User: The target is a molybdopterin cofactor biosynthesis MoaD-related C-terminal domain-containing protein from Chloroflexota, possibly just one domain of it: MTARVEHDYYGVPVWLMKEYLFQLGGRPVGDNQVEGDGWRATLRAAEWRSIGSLRVGGATVVFEGEQATLDALFERLHWKTLRGGG

The starting design is a 91-residue minibinder: SEEELIKMFESVQDKVEEQGPKSPKEAKQVIFQLIRDYAREHGLEHLLSIADYAEDYMSEKIDSGEFSEEFNWEDIFSFVVFYFLNVLAND

Structure prediction before any mutation:
Amino acid sequence: MTARVEHDYYGVPVWLMKEYLFQLGGRPVGDNQVEGDGWRATLRAAEWRSIGSLRVGGATVVFEGEQATLDALFERLHWKTLRGGG
Amino acid sequence: SEEELIKMFESVQDKVEEQGPKSPKEAKQVIFQLIRDYAREHGLEHLLSIADYAEDYMSEKIDSGEFSEEFNWEDIFSFVVFYFLNVLAND
């Protein structure tokens, strides 16, 4: 069963998120689409979010694929988006 | 504190918007110069070393990444905001 999951990654712009997905086995299949083994990601700029008077953005990604495949991808992507330790 | 960081970034955001940088490299240069200026002006010298590490990391990502020529500086700014918040949250 194919799942469709949407995640927001604030602080990670679309171009950087694409690089992360390429490193995880993805290939570009459109301007803002990346496809890997058993998964597809469609990216767009996230809606602006306010922190006080700051306005910040990031990437919104729609993932499609088998849930187990996506869960493994999400774990690896989580490590890519961490900033602790460098 | 987080409130002090947000106050700094509110000042930086206004000034970056005024300058209107046109590329990821230009946005990085403007943002980090403004952060350093703010830190020196307000006696927040511990931020200077964080800025050095953050800028080096950002340069590496810009150099290795693909990006559209229609980029906006807000993406770079948002990255820097969350970088600082994450670093100082781990104090």

Where do they meet?

Reply: Binder helices 1 and 4 lie against the target's strand and loop residues Trp48 and Ile51 to Gly57. Helix 4 also reaches target Tyr10, Gly11, Pro13 and Arg83, while helix 3 and the following loop face a target helix bearing Trp15, Leu16 and Glu19. All structures and effects here come from computational prediction, not measurement.

User: Is p.Tyr57Leu + p.Glu74Gln + p.Asp75Asn + p.Phe79Ala bad news for binding?

Reply: Yes, the prediction is weaker binding. Binder Phe79 rests on target Gly11 and Leu16, which alanine cannot reach. Asn75 gives up target Pro13, Leu57 loses tyrosine's faint contacts, and Gln74 keeps target Trp48. The missing phenyl ring is a plausible cause, though the changes are not separated.

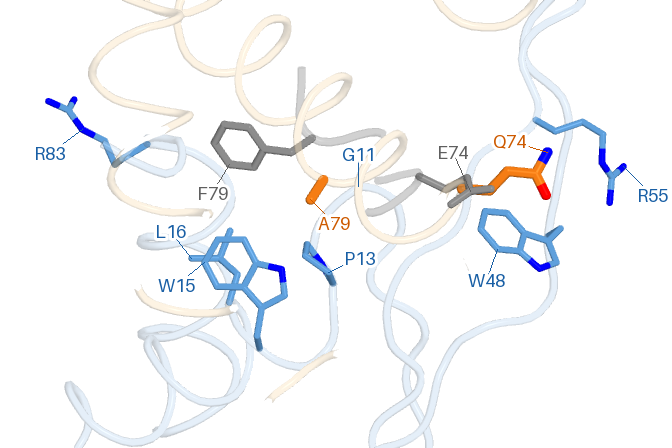
Binder changes p.Phe79Ala and p.Glu74Gln near target Gly11, Leu16 and Trp48, with old side chains gray, new ones orange and target residues blue. Here and below, any dashes link polar atoms that lie close in one sampled model; the text follows the consensus of the predictions, so the two can differ.

User: Would p.Ile6Met + p.Glu66Ile + p.Asp75Phe + p.Asn86Asp help or hurt the interaction?

Reply: Hurt, as modelled. Binder Ile66 gains packing on target Trp15 and Glu19, Asp86 meets target Arg83, and Glu74 forms a salt bridge to target Arg55. However, Met6 shifts from target Ile51 to Leu54, Phe75 trades target Pro13 for Ala45 and Trp48, and binder Glu10 loses its hydrogen bond to the target's Ser53 backbone. Disturbing helix 1 may outweigh the gains.

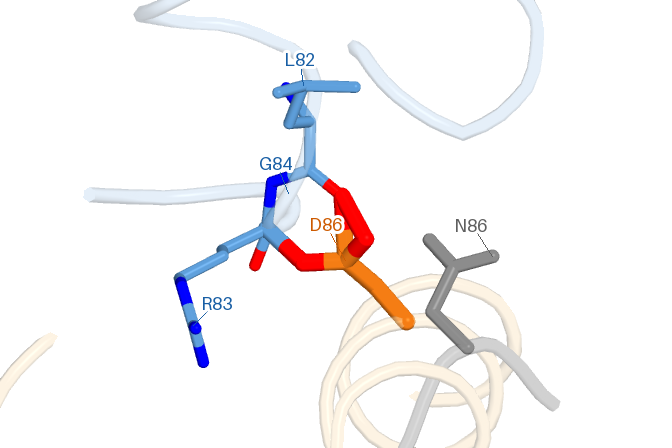
Binder change p.Asn86Asp beside target Leu82, Arg83 and Gly84.

User: Characterise the binding outcome of p.Glu18Lys + p.Asp37Asn + p.Glu66Ala + p.Val81Ala.

Reply: Impaired binding is predicted, and the mutant cannot be placed reliably. Binder Glu18 and Asp37 have no lasting target contact, Glu66 grazes target Trp15, and Val81 grazes target Leu54 and Val56. Such light contacts do not explain the result.

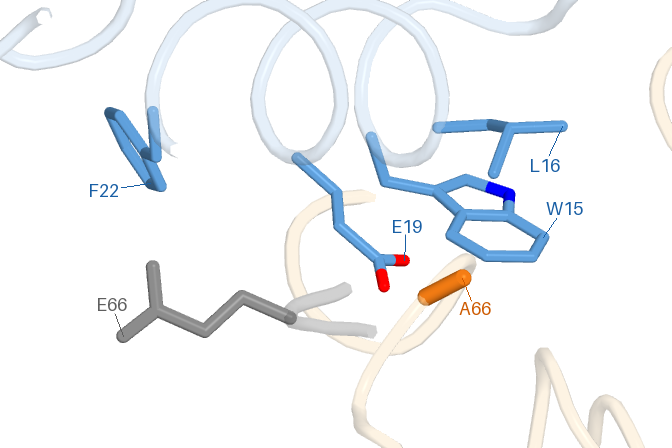
Binder change p.Glu66Ala, overlaid on the earlier design's pose, near target Trp15 and Glu19.

User: Should p.Ile6Ser + p.Tyr83Asn + p.Asn90Asp bind worse than the reference, our best design so far?

Reply: Yes, it is expected to bind far worse, with an uncertain binding mode. In the reference, binder Ile6 covers target Ile51, binder Tyr83 leans on target Arg83, and Asn90 has no regular partner. Smaller polar residues probably cannot replace those two packing surfaces.

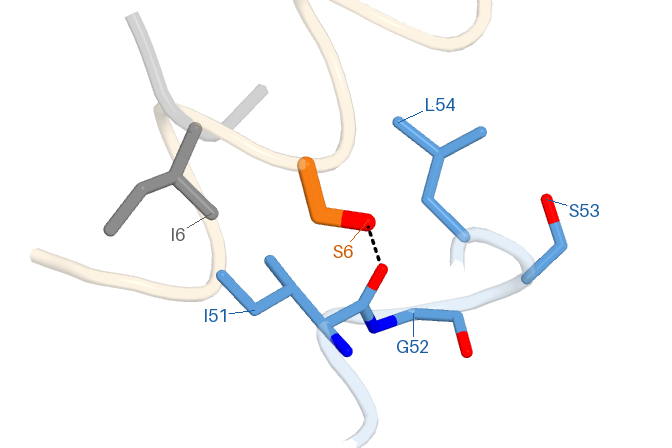
Binder change p.Ile6Ser near target Ile51 and Leu54.

User: Does p.Ile6Ser + p.Gln13Trp + p.Ser64Asn + p.Phe82Tyr leave affinity intact?

Reply: No, predicted affinity drops sharply, and no dependable complex emerges. Besides shortening Ile6, this mutant replaces binder Gln13, which hydrogen-bonds to the target's Arg55 backbone, with a bulky ring. It also adds a hydroxyl where binder Phe82 meets target Tyr10, Gly11 and Val56. Any of these could matter, whereas Ser64 only brushes target Glu19.

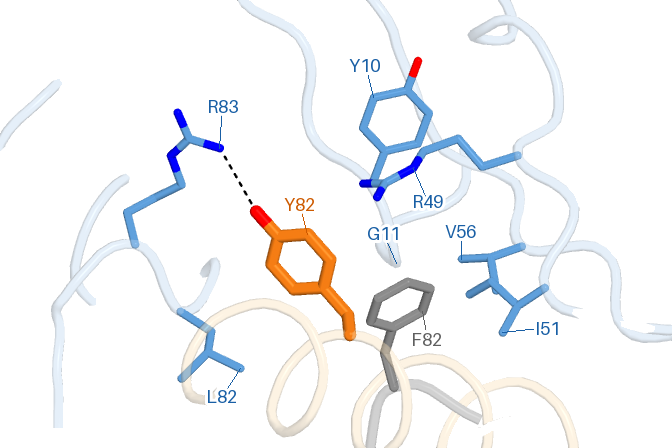
Binder change p.Phe82Tyr near target Tyr10, Gly11 and Val56.

User: Is p.Ile6Glu + p.Glu10Asp + p.Phe79Leu bad news?

Reply: Yes, very bad news in the prediction, which settles on no trustworthy arrangement. Binder position 6 gains a charge where it faced hydrophobic target Ile51, and position 79 loses its ring. Binder Glu10 hydrogen-bonds to both the backbone and side chain of target Ser53, and aspartate may be too short for that.

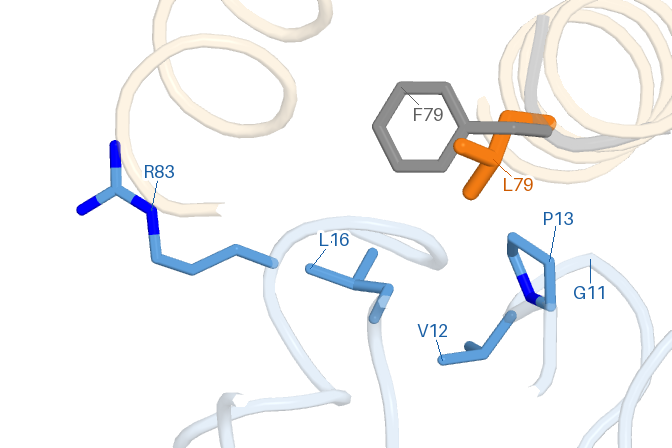
Binder change p.Phe79Leu near target Gly11, Pro13 and Leu16.

User: Would p.Leu5Val + p.Lys61Ala + p.Phe82Ile help or hurt?

Reply: Help, by prediction, so this mutant becomes the reference. Binder position 5 stays off the interface, and Ala61 touches target Leu16 as lysine did, without the charge. Ile82 keeps target Gly11 and Val56 while dropping Tyr10, and binder Val81 now packs against target Leu54. Compact hydrophobic side chains may let the surfaces fit better, but no single change can be credited.

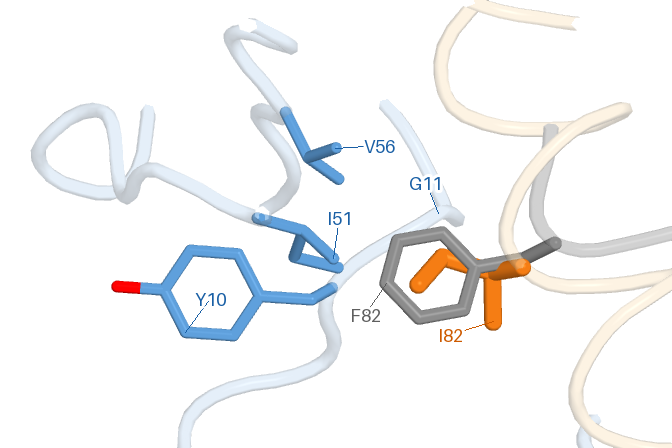
Binder change p.Phe82Ile near target Tyr10, Gly11 and Val56.

User: Characterise the outcome of p.Phe79Leu alone.

Reply: Binding is computed to be impaired. Leucine keeps target Gly11 but loses Leu16. Binder Gln13 also loses its hydrogen bond to the target's Arg55 backbone, and Val81 leaves target Leu54. This isolates position 79 and suggests that a broad, flat ring spans the patch better than a branched side chain.

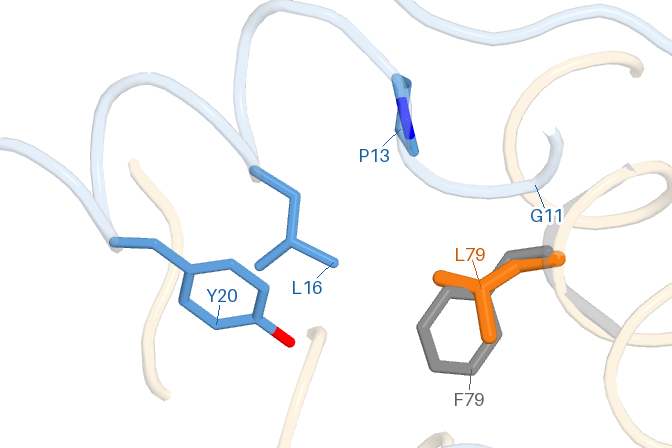
Binder change p.Phe79Leu beside target Gly11 and Leu16.

User: Should p.Ile6Leu + p.Phe77Leu + p.Ser78Ala bind worse than the reference?

Reply: Yes, much worse in the model. Binder Leu6 still meets target Ile51, but Leu77 falls away from target Leu54. Ala78 retains target Val56 but lacks the hydroxyl, and serine's hydrogen bond to the target's Gly57 backbone disappears. Binder Gln13 and Ala61 also lose their links to target Arg55 and Leu16. Helix 4's grip on the strand probably suffers.

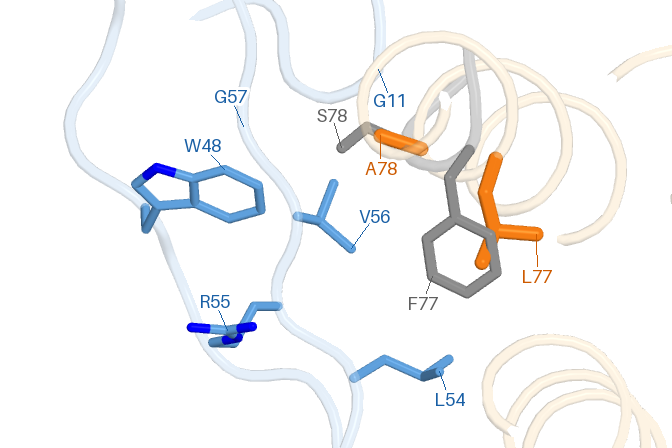
Binder changes p.Ser78Ala and p.Phe77Leu near target Leu54, Val56 and Gly57.

User: Does p.Gln13Val + p.Glu66Val + p.Glu74Tyr leave affinity intact?

Reply: No, modelled affinity drops. Binder Val13 keeps target Leu54, but the hydrogen bond to the target's Arg55 backbone goes. Tyr74 makes one there instead, at the cost of glutamate's salt bridge to Arg55 and packing on target Trp48. Val66 meets target Glu19, while binder Phe9, Ala61 and Ser78 lose packing. The exchange apparently does not pay.

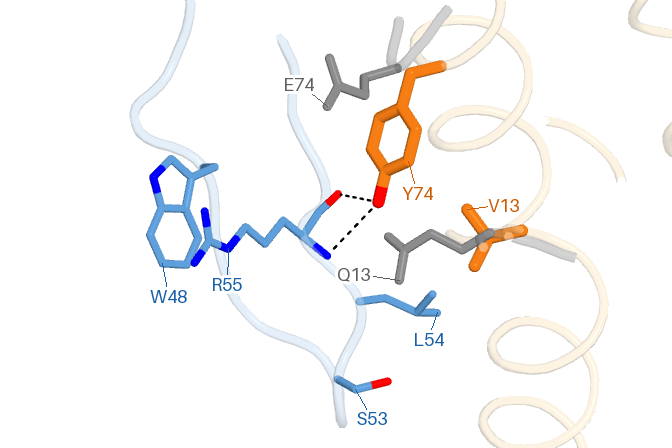
Binder changes p.Glu74Tyr and p.Gln13Val near target Trp48, Leu54 and Arg55.

User: Is p.Ser64Arg + p.Glu66Met + p.Phe79Leu + p.Tyr83Thr bad news?

Reply: Yes, weaker binding is expected. Binder Arg64 forms a salt bridge with target Glu19, Met66 lies against target Trp15 and Glu19, and Thr83 replaces packing on target Gly84 with a hydrogen bond to its backbone. Leu79 now touches target Leu16 and Gly84 but misses Gly11. Since that change is unfavorable alone, it may mask benefits from the others.

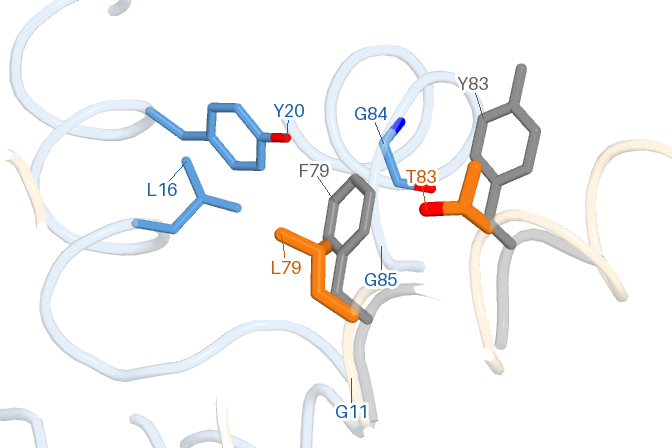
Binder changes p.Phe79Leu and p.Tyr83Thr near target Gly11, Leu16 and Gly84.

User: Would p.Glu10Ser + p.Glu74Gln + p.Asp75Asn + p.Tyr83Phe help or hurt?

Reply: Hurt badly, according to the prediction, which leaves the binder's placement in doubt. Three acids go: binder Glu10 at target Ser53, Glu74 at target Arg55, and Asp75 at target Pro13. Position 83, beside target Gly84, loses its hydroxyl. The same two amides allow a defined complex in the first mutant, so suspicion falls partly on shortening Glu10.

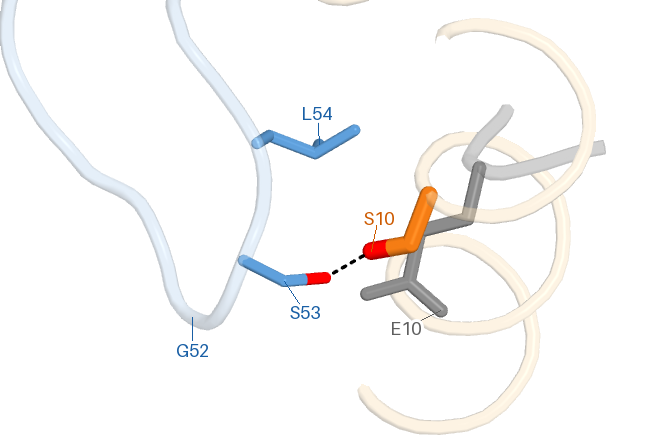
Binder change p.Glu10Ser beside target Gly52, Ser53 and Leu54.

User: Characterise the outcome of p.Ser64Leu.

Reply: Improved binding is predicted, and this change joins the reference. Binder Ser64 touches only target Glu19, while leucine extends across Glu19, Tyr20 and Gln23. It probably buries the aromatic ring and the carbon-rich stems of the polar residues, so even a polar-looking helix can offer hydrophobic packing. Binder Val81 loses target Leu54, apparently a tolerable cost.

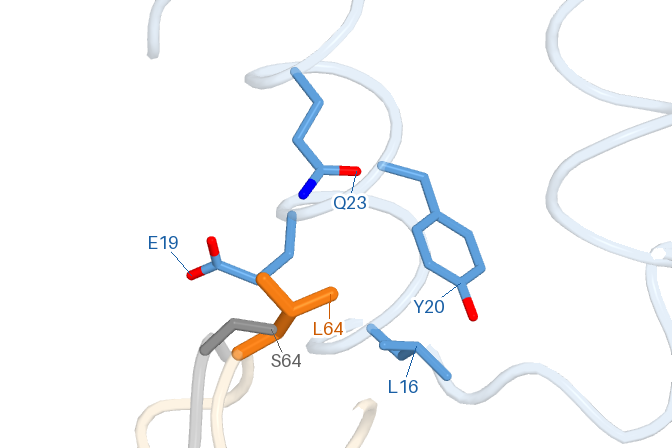
Binder change p.Ser64Leu beside target Glu19, Tyr20 and Gln23.

User: Should p.Glu74Val + p.Phe77Ile + p.Ile82Val + p.Asn86Tyr bind worse than the reference?

Reply: Yes, far worse by prediction. Binder Ile77 loses target Leu54. In the current reference, Ile82 touches target Tyr10, Gly11 and Val56, but valine keeps only Gly11. Val74 still meets target Trp48, Tyr86 merely skims target Leu82, and binder Leu64 loses target Gln23. Shrinking two hydrophobic side chains probably leaves gaps, although binder Val81 regains target Leu54.

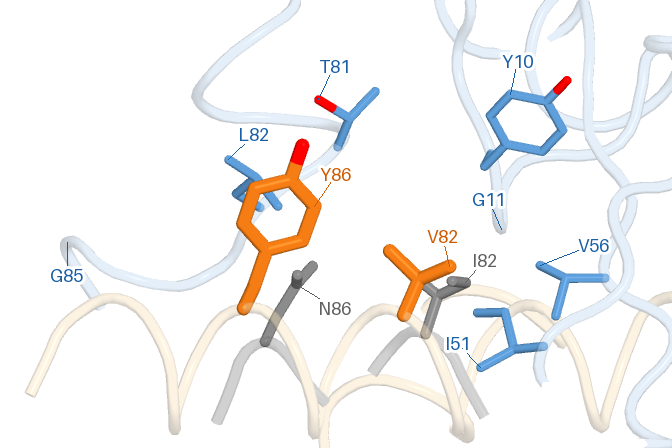
Binder changes p.Ile82Val and p.Asn86Tyr near target Tyr10, Gly11, Val56 and Leu82.

User: Does p.Glu66Gly leave affinity intact?

Reply: No, computed affinity falls. Binder Glu66 only brushes target Glu19, glycine makes no lasting contact, and binder Val81 gains target Leu54. The contacts therefore explain little. Glycine may loosen the loop that presents binder Phe67 to target Trp15.

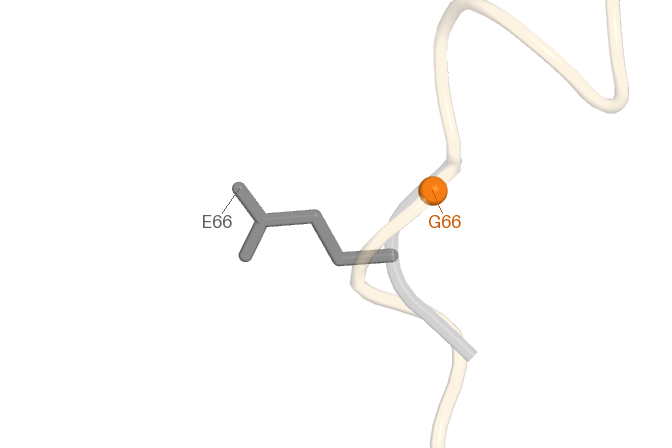
Binder change p.Glu66Gly, with the old binder overlaid on the new pose and no target residue close enough to draw.

User: Is p.Glu60Pro + p.Ala61Leu + p.Phe77Met + p.Val87Ile bad news?

Reply: Yes, predicted binding is much weaker. Binder Pro60 removes a salt bridge to target Arg83, and Met77 fails to hold target Leu54. Leu61 keeps target Leu16, and Ile87 remains peripheral. Binder Leu64 loses target Tyr20 and Gln23, and Asp75 loses a hydrogen bond to target Trp15. Proline may distort helix 3, compounding the loss of the ring at 77.

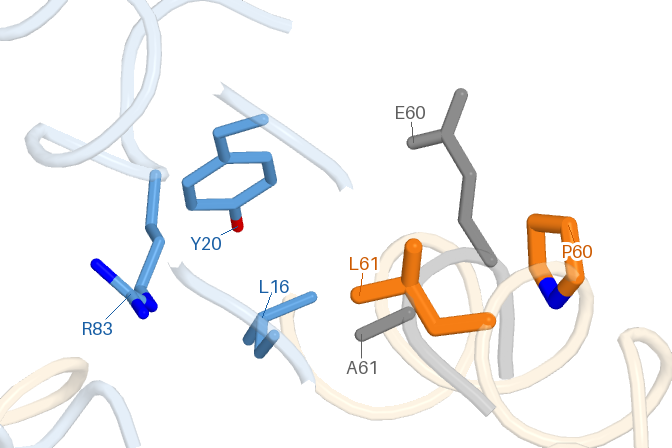
Binder changes p.Ala61Leu and p.Glu60Pro near target Leu16, Tyr20 and Arg83.

User: Would p.Tyr57Ala + p.Glu69Gln + p.Asn86Glu + p.Val87Ala help or hurt?

Reply: Help, as modelled, and all four changes are kept. None of the new residues holds a stable target contact. Binder Tyr57's hydrogen bond to the target's Lys80 backbone goes, as does its packing on Arg83 and Gly84. Binder Glu60 loses its salt bridge, while binder Tyr83 gains packing on target Arg83. The contacts do not readily explain the improvement, though alanine may relieve crowding or stabilise the helices.

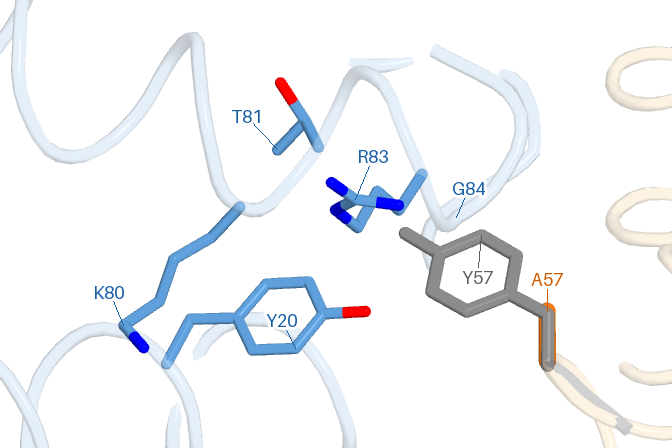
Binder change p.Tyr57Ala near target Lys80, Arg83 and Gly84.

User: Which design is best overall?

Reply: That last mutant, which has a confidently modelled interface and is predicted to bind far better than the starting design. It carries p.Leu5Val + p.Tyr57Ala + p.Lys61Ala + p.Ser64Leu + p.Glu69Gln + p.Phe82Ile + p.Asn86Glu + p.Val87Ala.

Its sequence is: SEEEVIKMFESVQDKVEEQGPKSPKEAKQVIFQLIRDYAREHGLEHLLSIADYAEDAMSEAIDLGEFSQEFNWEDIFSFVVIYFLEALAND

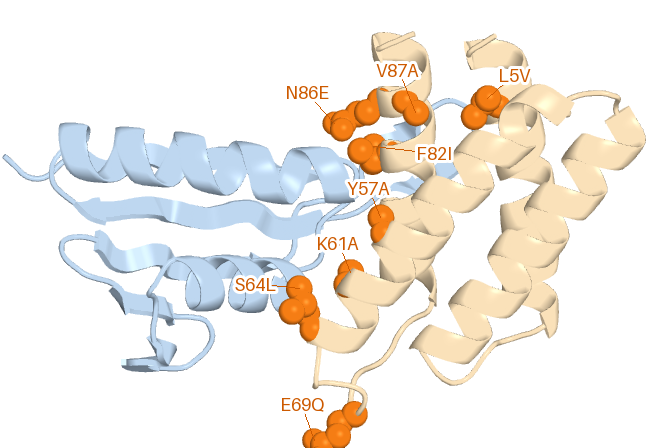
The final complex, with the target pale blue, the binder pale orange and side chains that differ from the start as orange spheres.

User: What does this target want from a binder?

Reply: The predictions favor hydrophobic packing supported by hydrogen bonds to the target's backbone. The clearest evidence, from single changes, supports binder Phe79 over target Gly11 and Leu16, and binder Leu64 across target Glu19, Tyr20 and Gln23.

Evidence from combined changes is less certain. It favors binder Ile6 on target Ile51, Phe77 on target Leu54, and Ile82 against target Tyr10, Gly11 and Val56. Polar side chains of suitable reach complete that region: binder Glu10, Gln13 and Ser78 bond to the target backbone at Ser53, Arg55 and Gly57. Binder Ala61, Phe67, Glu74, Asp75 and Tyr83 cover target Leu16, Trp15, Trp48, Pro13 and Arg83, respectively.

In the binder, the predictions argue against polar residues at 6, shorter ones at 10, nonaromatic ones at 77 or 79, glycine at 66 and probably proline in helix 3. Extra salt bridges at the rim do not appear to compensate for disturbing the central contacts.